Researcher: The target is a Roadblock/LC7 domain-containing protein from Limisphaerales.

Target sequence: MKWIRNHPAPLRPLPAGSFTVDRNGHLLASTLPSDYPVSLLREIAQPLLATFREARDAGLVVTDLVVHFQGLKITARELRGGALVFVFPQTPFTTPA

Starting minibinder: NSETVVRVRFEGPGKIEVELYAPDDKNIEKGKELARKLLIRMMKVLSAHKPILSALAKKLKKQ

Modelled complex:
């Protein structure tokens, strides 16, 4: 039950399937599998950041964004102009085929 | 509870849905505009990477 302090282990404070970007879309941290390229994560983040930025410019407070796409649920929170993004598996029943 | 949530949902081609959460509904028409823009932008990105994202969805499931 106790941590062994004589061997530092990489600890991941982010839940599995998440990543963070700064206000410019640069990746800060990720717990997604390493075979998913940074450029993909940045491409996903760009529309989310643009939405948060445009909302702020219009005086609309937006706390969360949610995108449902074919077996995935992507959620985002604004964090100091950047974003914390979660990727969840989602059942394909969101839109029946 | 003291929080207010405005939910704007659009269904687009390719079975994509977008929700935007705001604590104040005073500008719901702007929120709908932003959600529609997000849907279009995200559809382009996600459709361009559909095979990789489908594989990711399967990896994230326990099946």
């Amino acid at each position: 039950m106790k941590w062994i302090r004589n061997h530092p282990a990489p600890l991941r404070p982010l839940p599995a399937g998440s990543f963070t970007v700064d206000r410019n879309g640069h990746l800060l941290a990720s717990t997604l599998p390493s075979d998913y390229p940074v450029s993909l994560l940045r491409e996903i983040a760009q529309p989310l950041l643009a939405t948060f930025r445009e909302a702020r410019d219009a005086g609309l407070v937006v706390t969360d964004l949610v995108v449902h796409f074919q077996g995935l649920k992507i959620t985002a929170r604004e964090l100091r102009g950047g974003a914390l993004v979660f990727v969840f598996p989602q059942t394909p029943f969101t839109t029946p085929a | 509870n003291s929080e207010t949530v405005v939910r704007v949902r659009f269904e687009g081609p390719g079975k994509i849905e977008v929700e935007l959460y705001a604590p104040d509904d005073k500008n719901i028409e702007k929120g709908k505009e932003l959600a529609r823009k997000l849907l279009i932008r995200m559809m382009k990105v996600l459709s361009a990477h559909k095979p990789i994202l489908s594989a990711l969805a399967k990896k994230l499931k326990k099946q």

Modeller: All structures and binding outcomes here are computed by a model, not measured.

Researcher: The first design puts I16L in the binder's second strand and K59R in its helix. How does it fare?

Modeller: It ranks higher and becomes the incumbent. Binder Leu16 keeps isoleucine's contact with target Phe69 but loses target Val67. Binder Arg59 retains lysine's salt bridge to target Asp35 and its contact with Pro33, and also reaches Tyr36. Arginine's broad, flat tip may suit that loop, though either mutation could account for the gain.

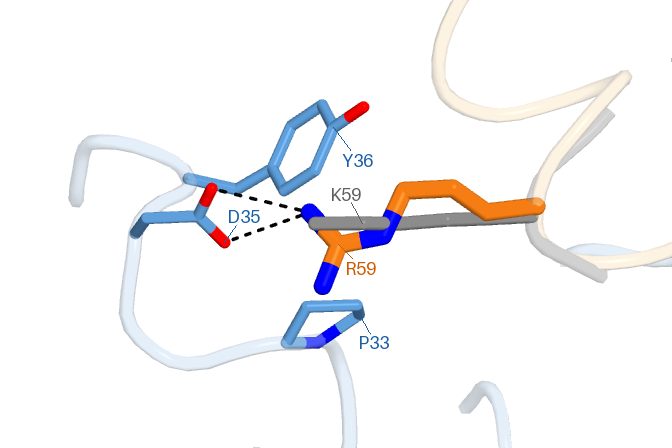
K59R beside target Pro33, Asp35 and Tyr36, with the old side chain gray, the new one orange and target residues blue. Here and below, any dashes link polar atoms that lie close in one sampled model; only those that persist from model to model count as bonds in the text.

Researcher: What about K50S and R59I, both in the helix?

Modeller: The predicted effect is negative. Binder Ser50 preserves the hydrogen bond to target Gln70, but Ile59 cannot form the salt bridge with target Asp35 and only grazes Pro33 and Tyr36. Losing that charge pair is the likelier cause.

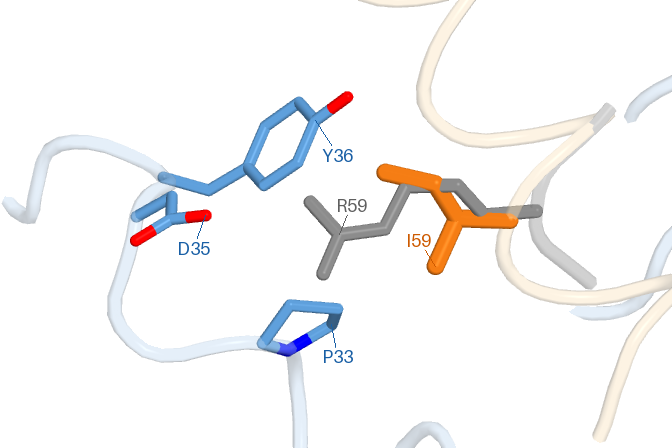
R59I with target Pro33, Asp35 and Tyr36.

Researcher: And E17Y with E19N, along the strand?

Modeller: That design comes out behind in the prediction. Both positions keep their backbone hydrogen bonds to the target's strand, and binder Tyr17 adds a hydrogen bond to target His68. The shorter Asn19, however, gives up glutamate's packing against target Val66 and His68, which may outweigh the new bond.

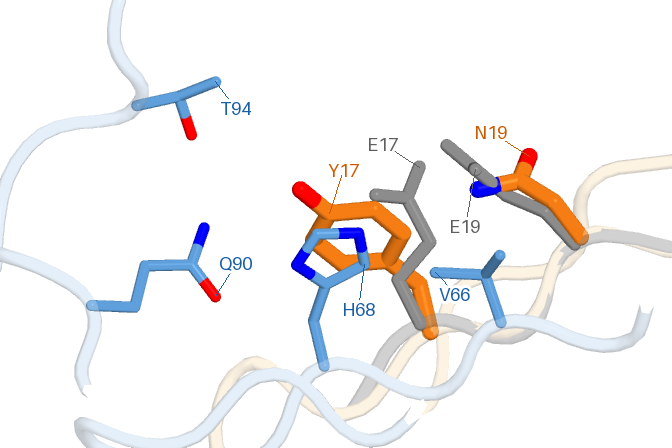
E17Y and E19N near target Val66 and His68.

Researcher: Next are L16S in the strand and L38K in the helix.

Modeller: This pair is far less likely to bind, by the model. Binder Ser16 hardly reaches target Phe69. Leu38 sits against target Pro47, Leu48 and Leu65, whereas Lys38 turns toward Thr51 and pairs with Glu54. Binder Lys37 and Arg41 lose their own bridges to that glutamate. The new charge seems to displace existing pairs while leaving a hydrophobic patch unfilled.

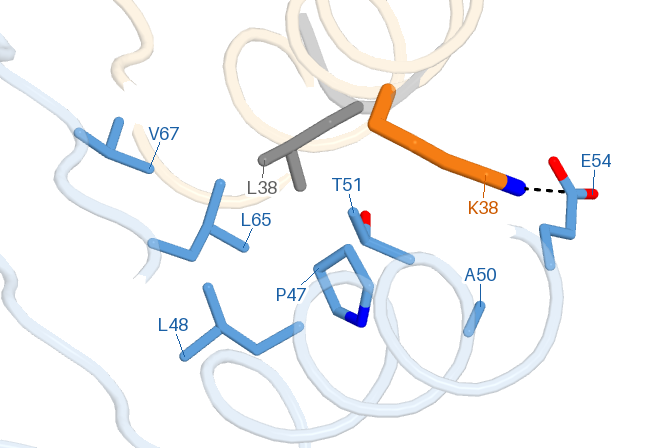
L38K among target Pro47, Leu48, Thr51, Glu54 and Leu65.

Researcher: How do L16E and L60T compare?

Modeller: They rank about level with the incumbent, which stays. Binder Glu16 still lies against target Phe69 and adds a hydrogen bond to Gln70. Near the helix end, Thr60 loses leucine's contacts with target Val87 and Pro89. Either both positions are tolerant, or a gain offsets a loss.

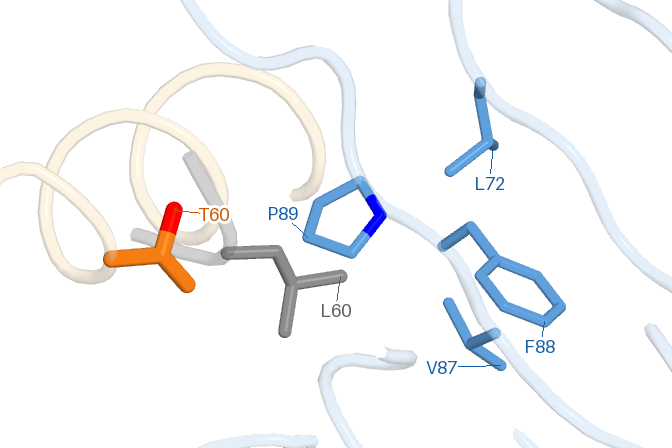
L60T near target Val87 and Pro89.

Researcher: What happens with L53M and L60D?

Modeller: They are predicted to destabilize the complex. Binder Met53 trades leucine's contact with target Leu72 for Leu40 and Phe69. Asp60 keeps target Pro89 but loses Val87, and brings a charge to a nonpolar surface. Binder Ile52 and Leu56 also lose contacts with the target's Pro33 to Tyr36 loop, so this end of the helix may sit less snugly.

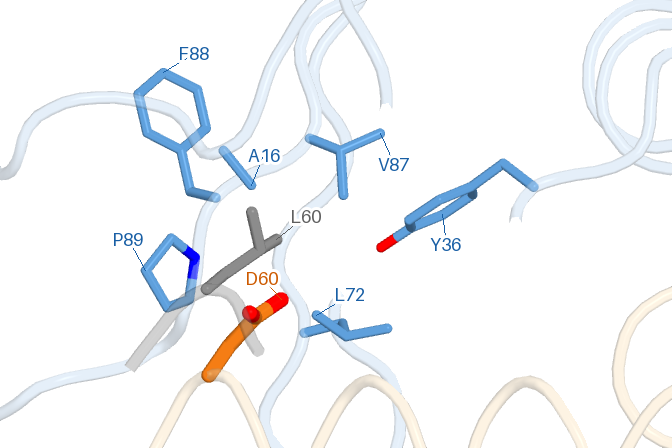
L60D near target Leu72, Val87 and Pro89.

Researcher: And K37R with L53I, also in the helix?

Modeller: That ranks lower. Binder Arg37 preserves the salt bridge to target Glu54. Ile53, like methionine, leaves target Leu72 for Leu40 and Phe69. The repeated pattern suggests that leucine's shape matters here, although neither replacement appears alone.

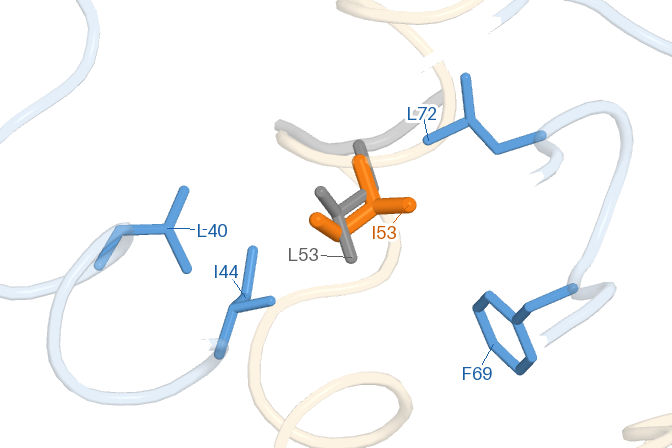
L53I among target Leu40, Ile44, Phe69 and Leu72.

Researcher: What of K15G, in the loop before the strand, with E17A?

Modeller: The predicted effect is positive, so this becomes the incumbent and later designs carry both mutations. Binder position 15 only brushes the target, before and after. Ala17 keeps glutamate's backbone pairing and packing with target His68. Nearby, binder Gly14 regains a backbone hydrogen bond to target Gln70, and Val18 meets target Val67. Trimming these long, charged side chains may let the strand settle closer.

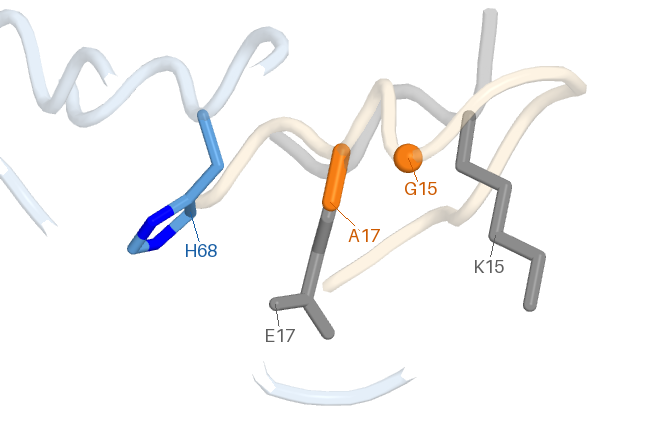
E17A and K15G beside target His68.

Researcher: How does L16R with L38W do?

Modeller: It comes out behind in the prediction. Binder Arg16 still contacts target Phe69. Trp38 loses target Pro47 but spreads across Leu48, Thr51 and Leu65 through Val67. Meanwhile, binder Asn27 and Lys30 lose touch with target Ala58. The bulky ring may nudge the helix aside, so wider contact need not mean a better fit.

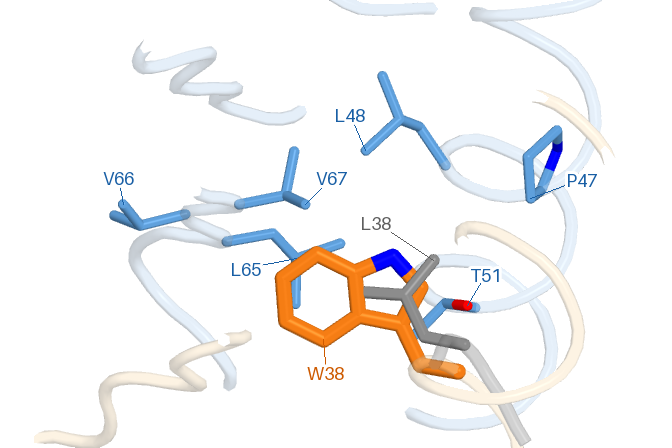
L38W against target Pro47, Leu48, Thr51, Leu65, Val66 and Val67.

Researcher: Now A17P and Y21I, both in the strand?

Modeller: The design ranks far lower. Proline has no amide hydrogen to donate, and binder Pro17 loses the backbone pairing with target His68. Ile21 keeps its backbone bonds to target Thr63 and Asp64 but loses tyrosine's packing on Val66. Broken strand pairing is a plausible main cause, with the missing ring perhaps contributing.

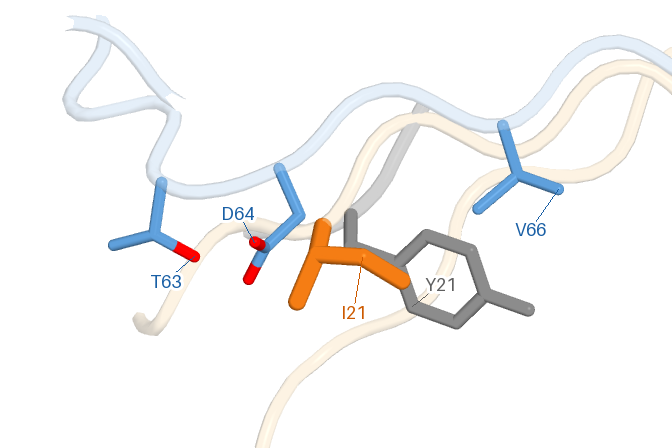
Y21I beside target Thr63, Asp64 and Val66.

Researcher: What about L38N and V45F, in the middle of the helix?

Modeller: The predicted effect is strongly negative. Binder Asn38 leaves target Leu65 and hydrogen-bonds to Glu54, while binder Arg41 loses its bridge to that glutamate. Phe45 keeps valine's contacts with target Glu43 and Ile44 and adds Leu40. As with lysine, a polar residue at 38 seems to abandon the hydrophobic patch, though crowding by Phe45 could also matter.

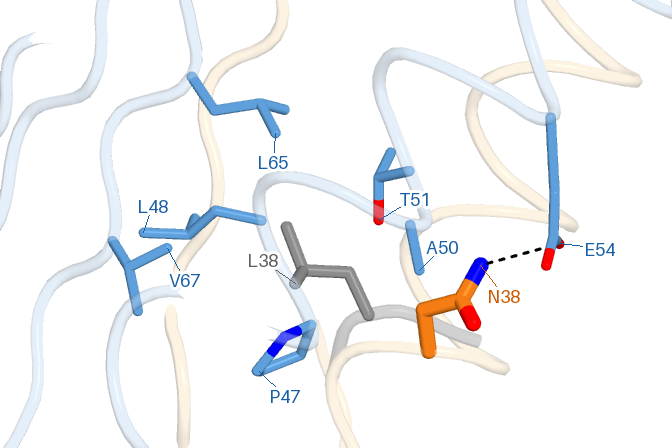
L38N among target Pro47, Ala50, Glu54 and Leu65.

Researcher: And K50E with A55L, further along?

Modeller: The prediction is essentially unchanged, and the incumbent stays. Binder Glu50 touches target Phe69, as lysine does, and adds Gln70. Position 55 only skims target Tyr36 with either side chain. These look like peripheral sites, where charge at 50 and size at 55 matter little.

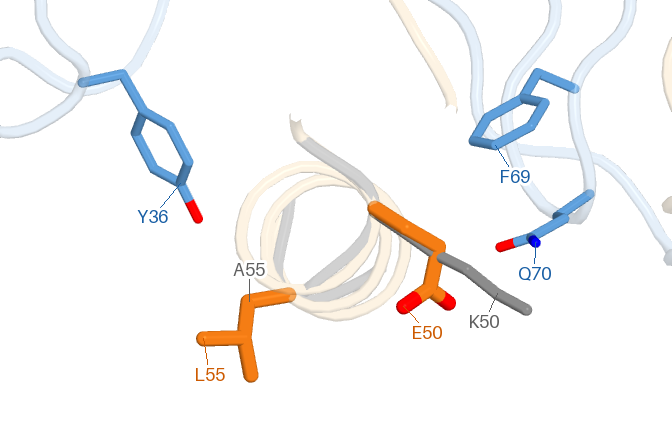
K50E and A55L with target Tyr36, Phe69 and Gln70.

Researcher: What do Y21F and K61R do?

Modeller: The design is about as likely to bind, by the model, so neither is kept. Binder Phe21 reproduces tyrosine's backbone bonds and its packing on target Asp64 and Val66, suggesting the hydroxyl is dispensable. At the helix end, Arg61 rests on target Pro89 just as lysine does.

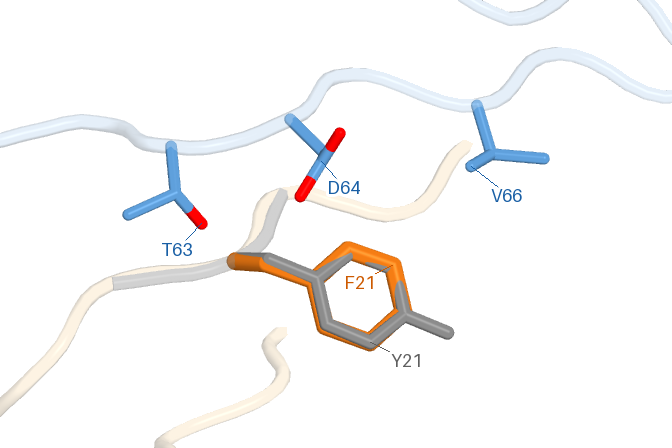
Y21F beside target Thr63, Asp64 and Val66.

Researcher: Next, G14D in the loop with L38M?

Modeller: It ties with the incumbent, which remains. Binder Asp14 keeps the backbone bond to target Gln70. Met38 exchanges target Pro47 for Thr51 but holds on to Leu65. Being nonpolar and close to leucine in size, methionine probably fills the patch adequately.

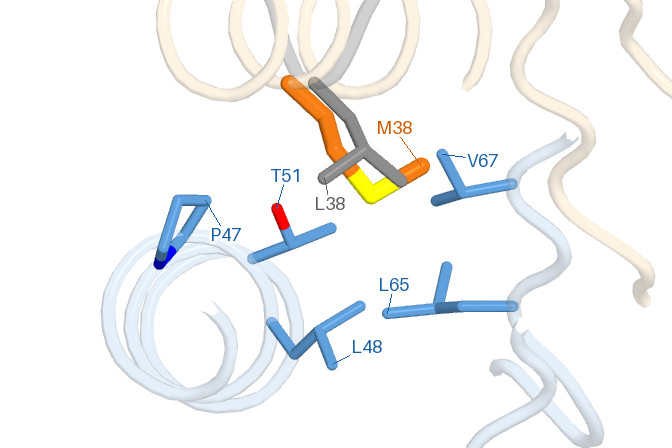
L38M among target Pro47, Thr51 and Leu65.

Researcher: And the loop mutations G14P and K26E?

Modeller: The predicted effect is neutral, so they are not carried forward. Binder Pro14 loses the bond to target Gln70, but neighboring Gly15 forms a backbone bond there instead, which may compensate. Position 26 has no lasting target contact with either charge.

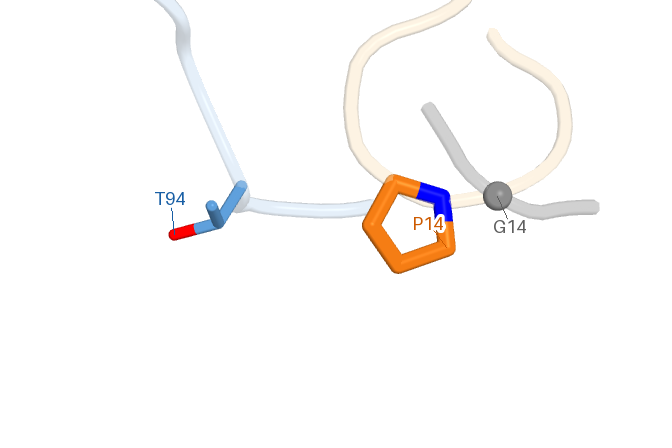
G14P near target Thr94.

Researcher: How about L46P and S47A, within the helix?

Modeller: They are predicted to destabilize the complex greatly. Binder Pro46 loses leucine's packing on target Phe69 and merely grazes Glu43. Position 47 goes from slight contact with that phenylalanine to no steady contact. Proline probably both distorts the helix and removes a hydrophobic anchor.

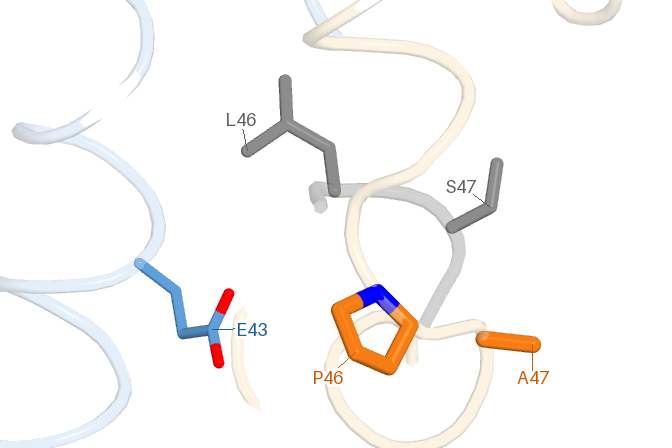
L46P and S47A near target Glu43, with the old binder laid onto the new pose.

Researcher: What about L46Y with L56K?

Modeller: That pair ranks lower. Binder Tyr46 still packs on target Phe69. Lys56 stays by target Tyr36 but gives up leucine's contacts with Leu32 and Pro33, forming a salt bridge with Asp35 instead. An exposed charge pair may be poor compensation for nonpolar packing, though the larger Tyr46 could share the blame.

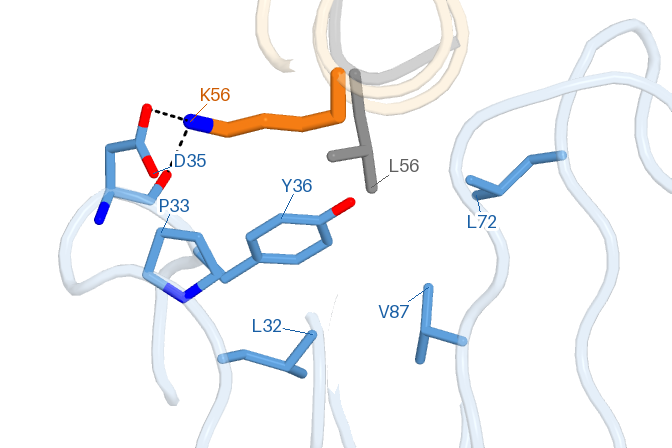
L56K with target Leu32, Pro33, Asp35 and Tyr36.

Researcher: And N27V, in the loop before the helix, with L46K?

Modeller: It is less likely to bind, by the model. Binder Val27 still touches target Leu60 but cannot make asparagine's hydrogen bond to the backbone of target Ala58. Lys46 leaves target Phe69 for Glu43. Several tied designs also lack the Ala58 bond, so the change at 46 is the stronger suspect.

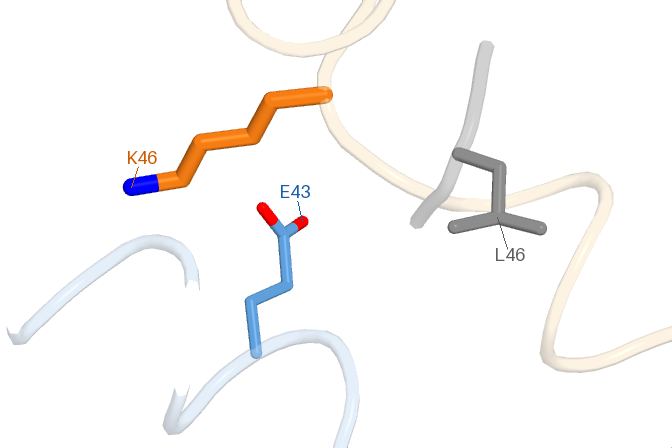
L46K near target Glu43, with the old binder laid onto the new pose.

Researcher: Which design is best overall?

Modeller: The one carrying K15G, I16L, E17A and K59R. It ranks far higher than the start, with a confidently predicted interface.

Its sequence: NSETVVRVRFEGPGGLAVELYAPDDKNIEKGKELARKLLIRMMKVLSAHKPILSALAKRLKKQ

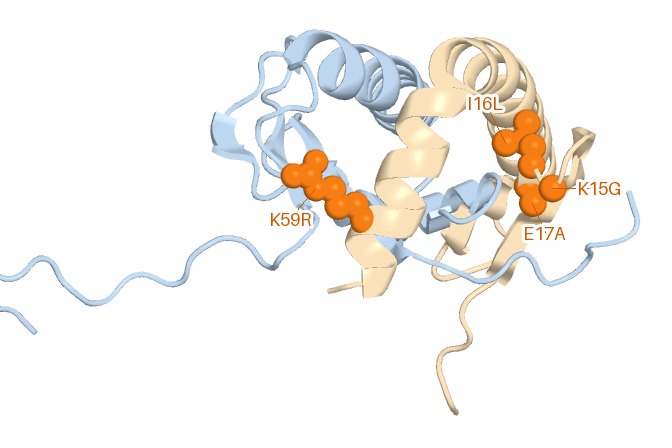
The whole final complex, with the target pale blue, the binder pale orange and side chains that differ from the start as orange spheres.

Researcher: What does this target want from a binder?

Modeller: The predictions favor a strand paired with the target's own, and a helix covering the hydrophobic surface beside it. Because the mutations come in pairs, individual preferences are inferences.

On the strand, binder positions 17, 19 and 21 supply backbone bonds along target Thr63 to His68. Alanine suffices at 17, while glutamate at 19 and an aromatic ring at 21 cover target Val66. Position 16 seems to need enough length to reach target Phe69.

On the helix, the predictions favor leucine or methionine at 38 against target Leu65, and leucine at 46, 53 and 56 against target Phe69, Leu72 and the Leu32 to Tyr36 loop, respectively. Binder Met42 and Val45 keep nonpolar contacts throughout the best design's central patch, around target Ile44. Positive charges belong at the edges: 37 and 41 by target Glu54, and 59 by target Asp35. Binder positions 14, 26, 50, 55 and 61 appear more forgiving.

The predictions disfavor proline in the paired strand or mid-helix, polar or oversized residues at 38, and trading hydrophobic packing for a new salt bridge.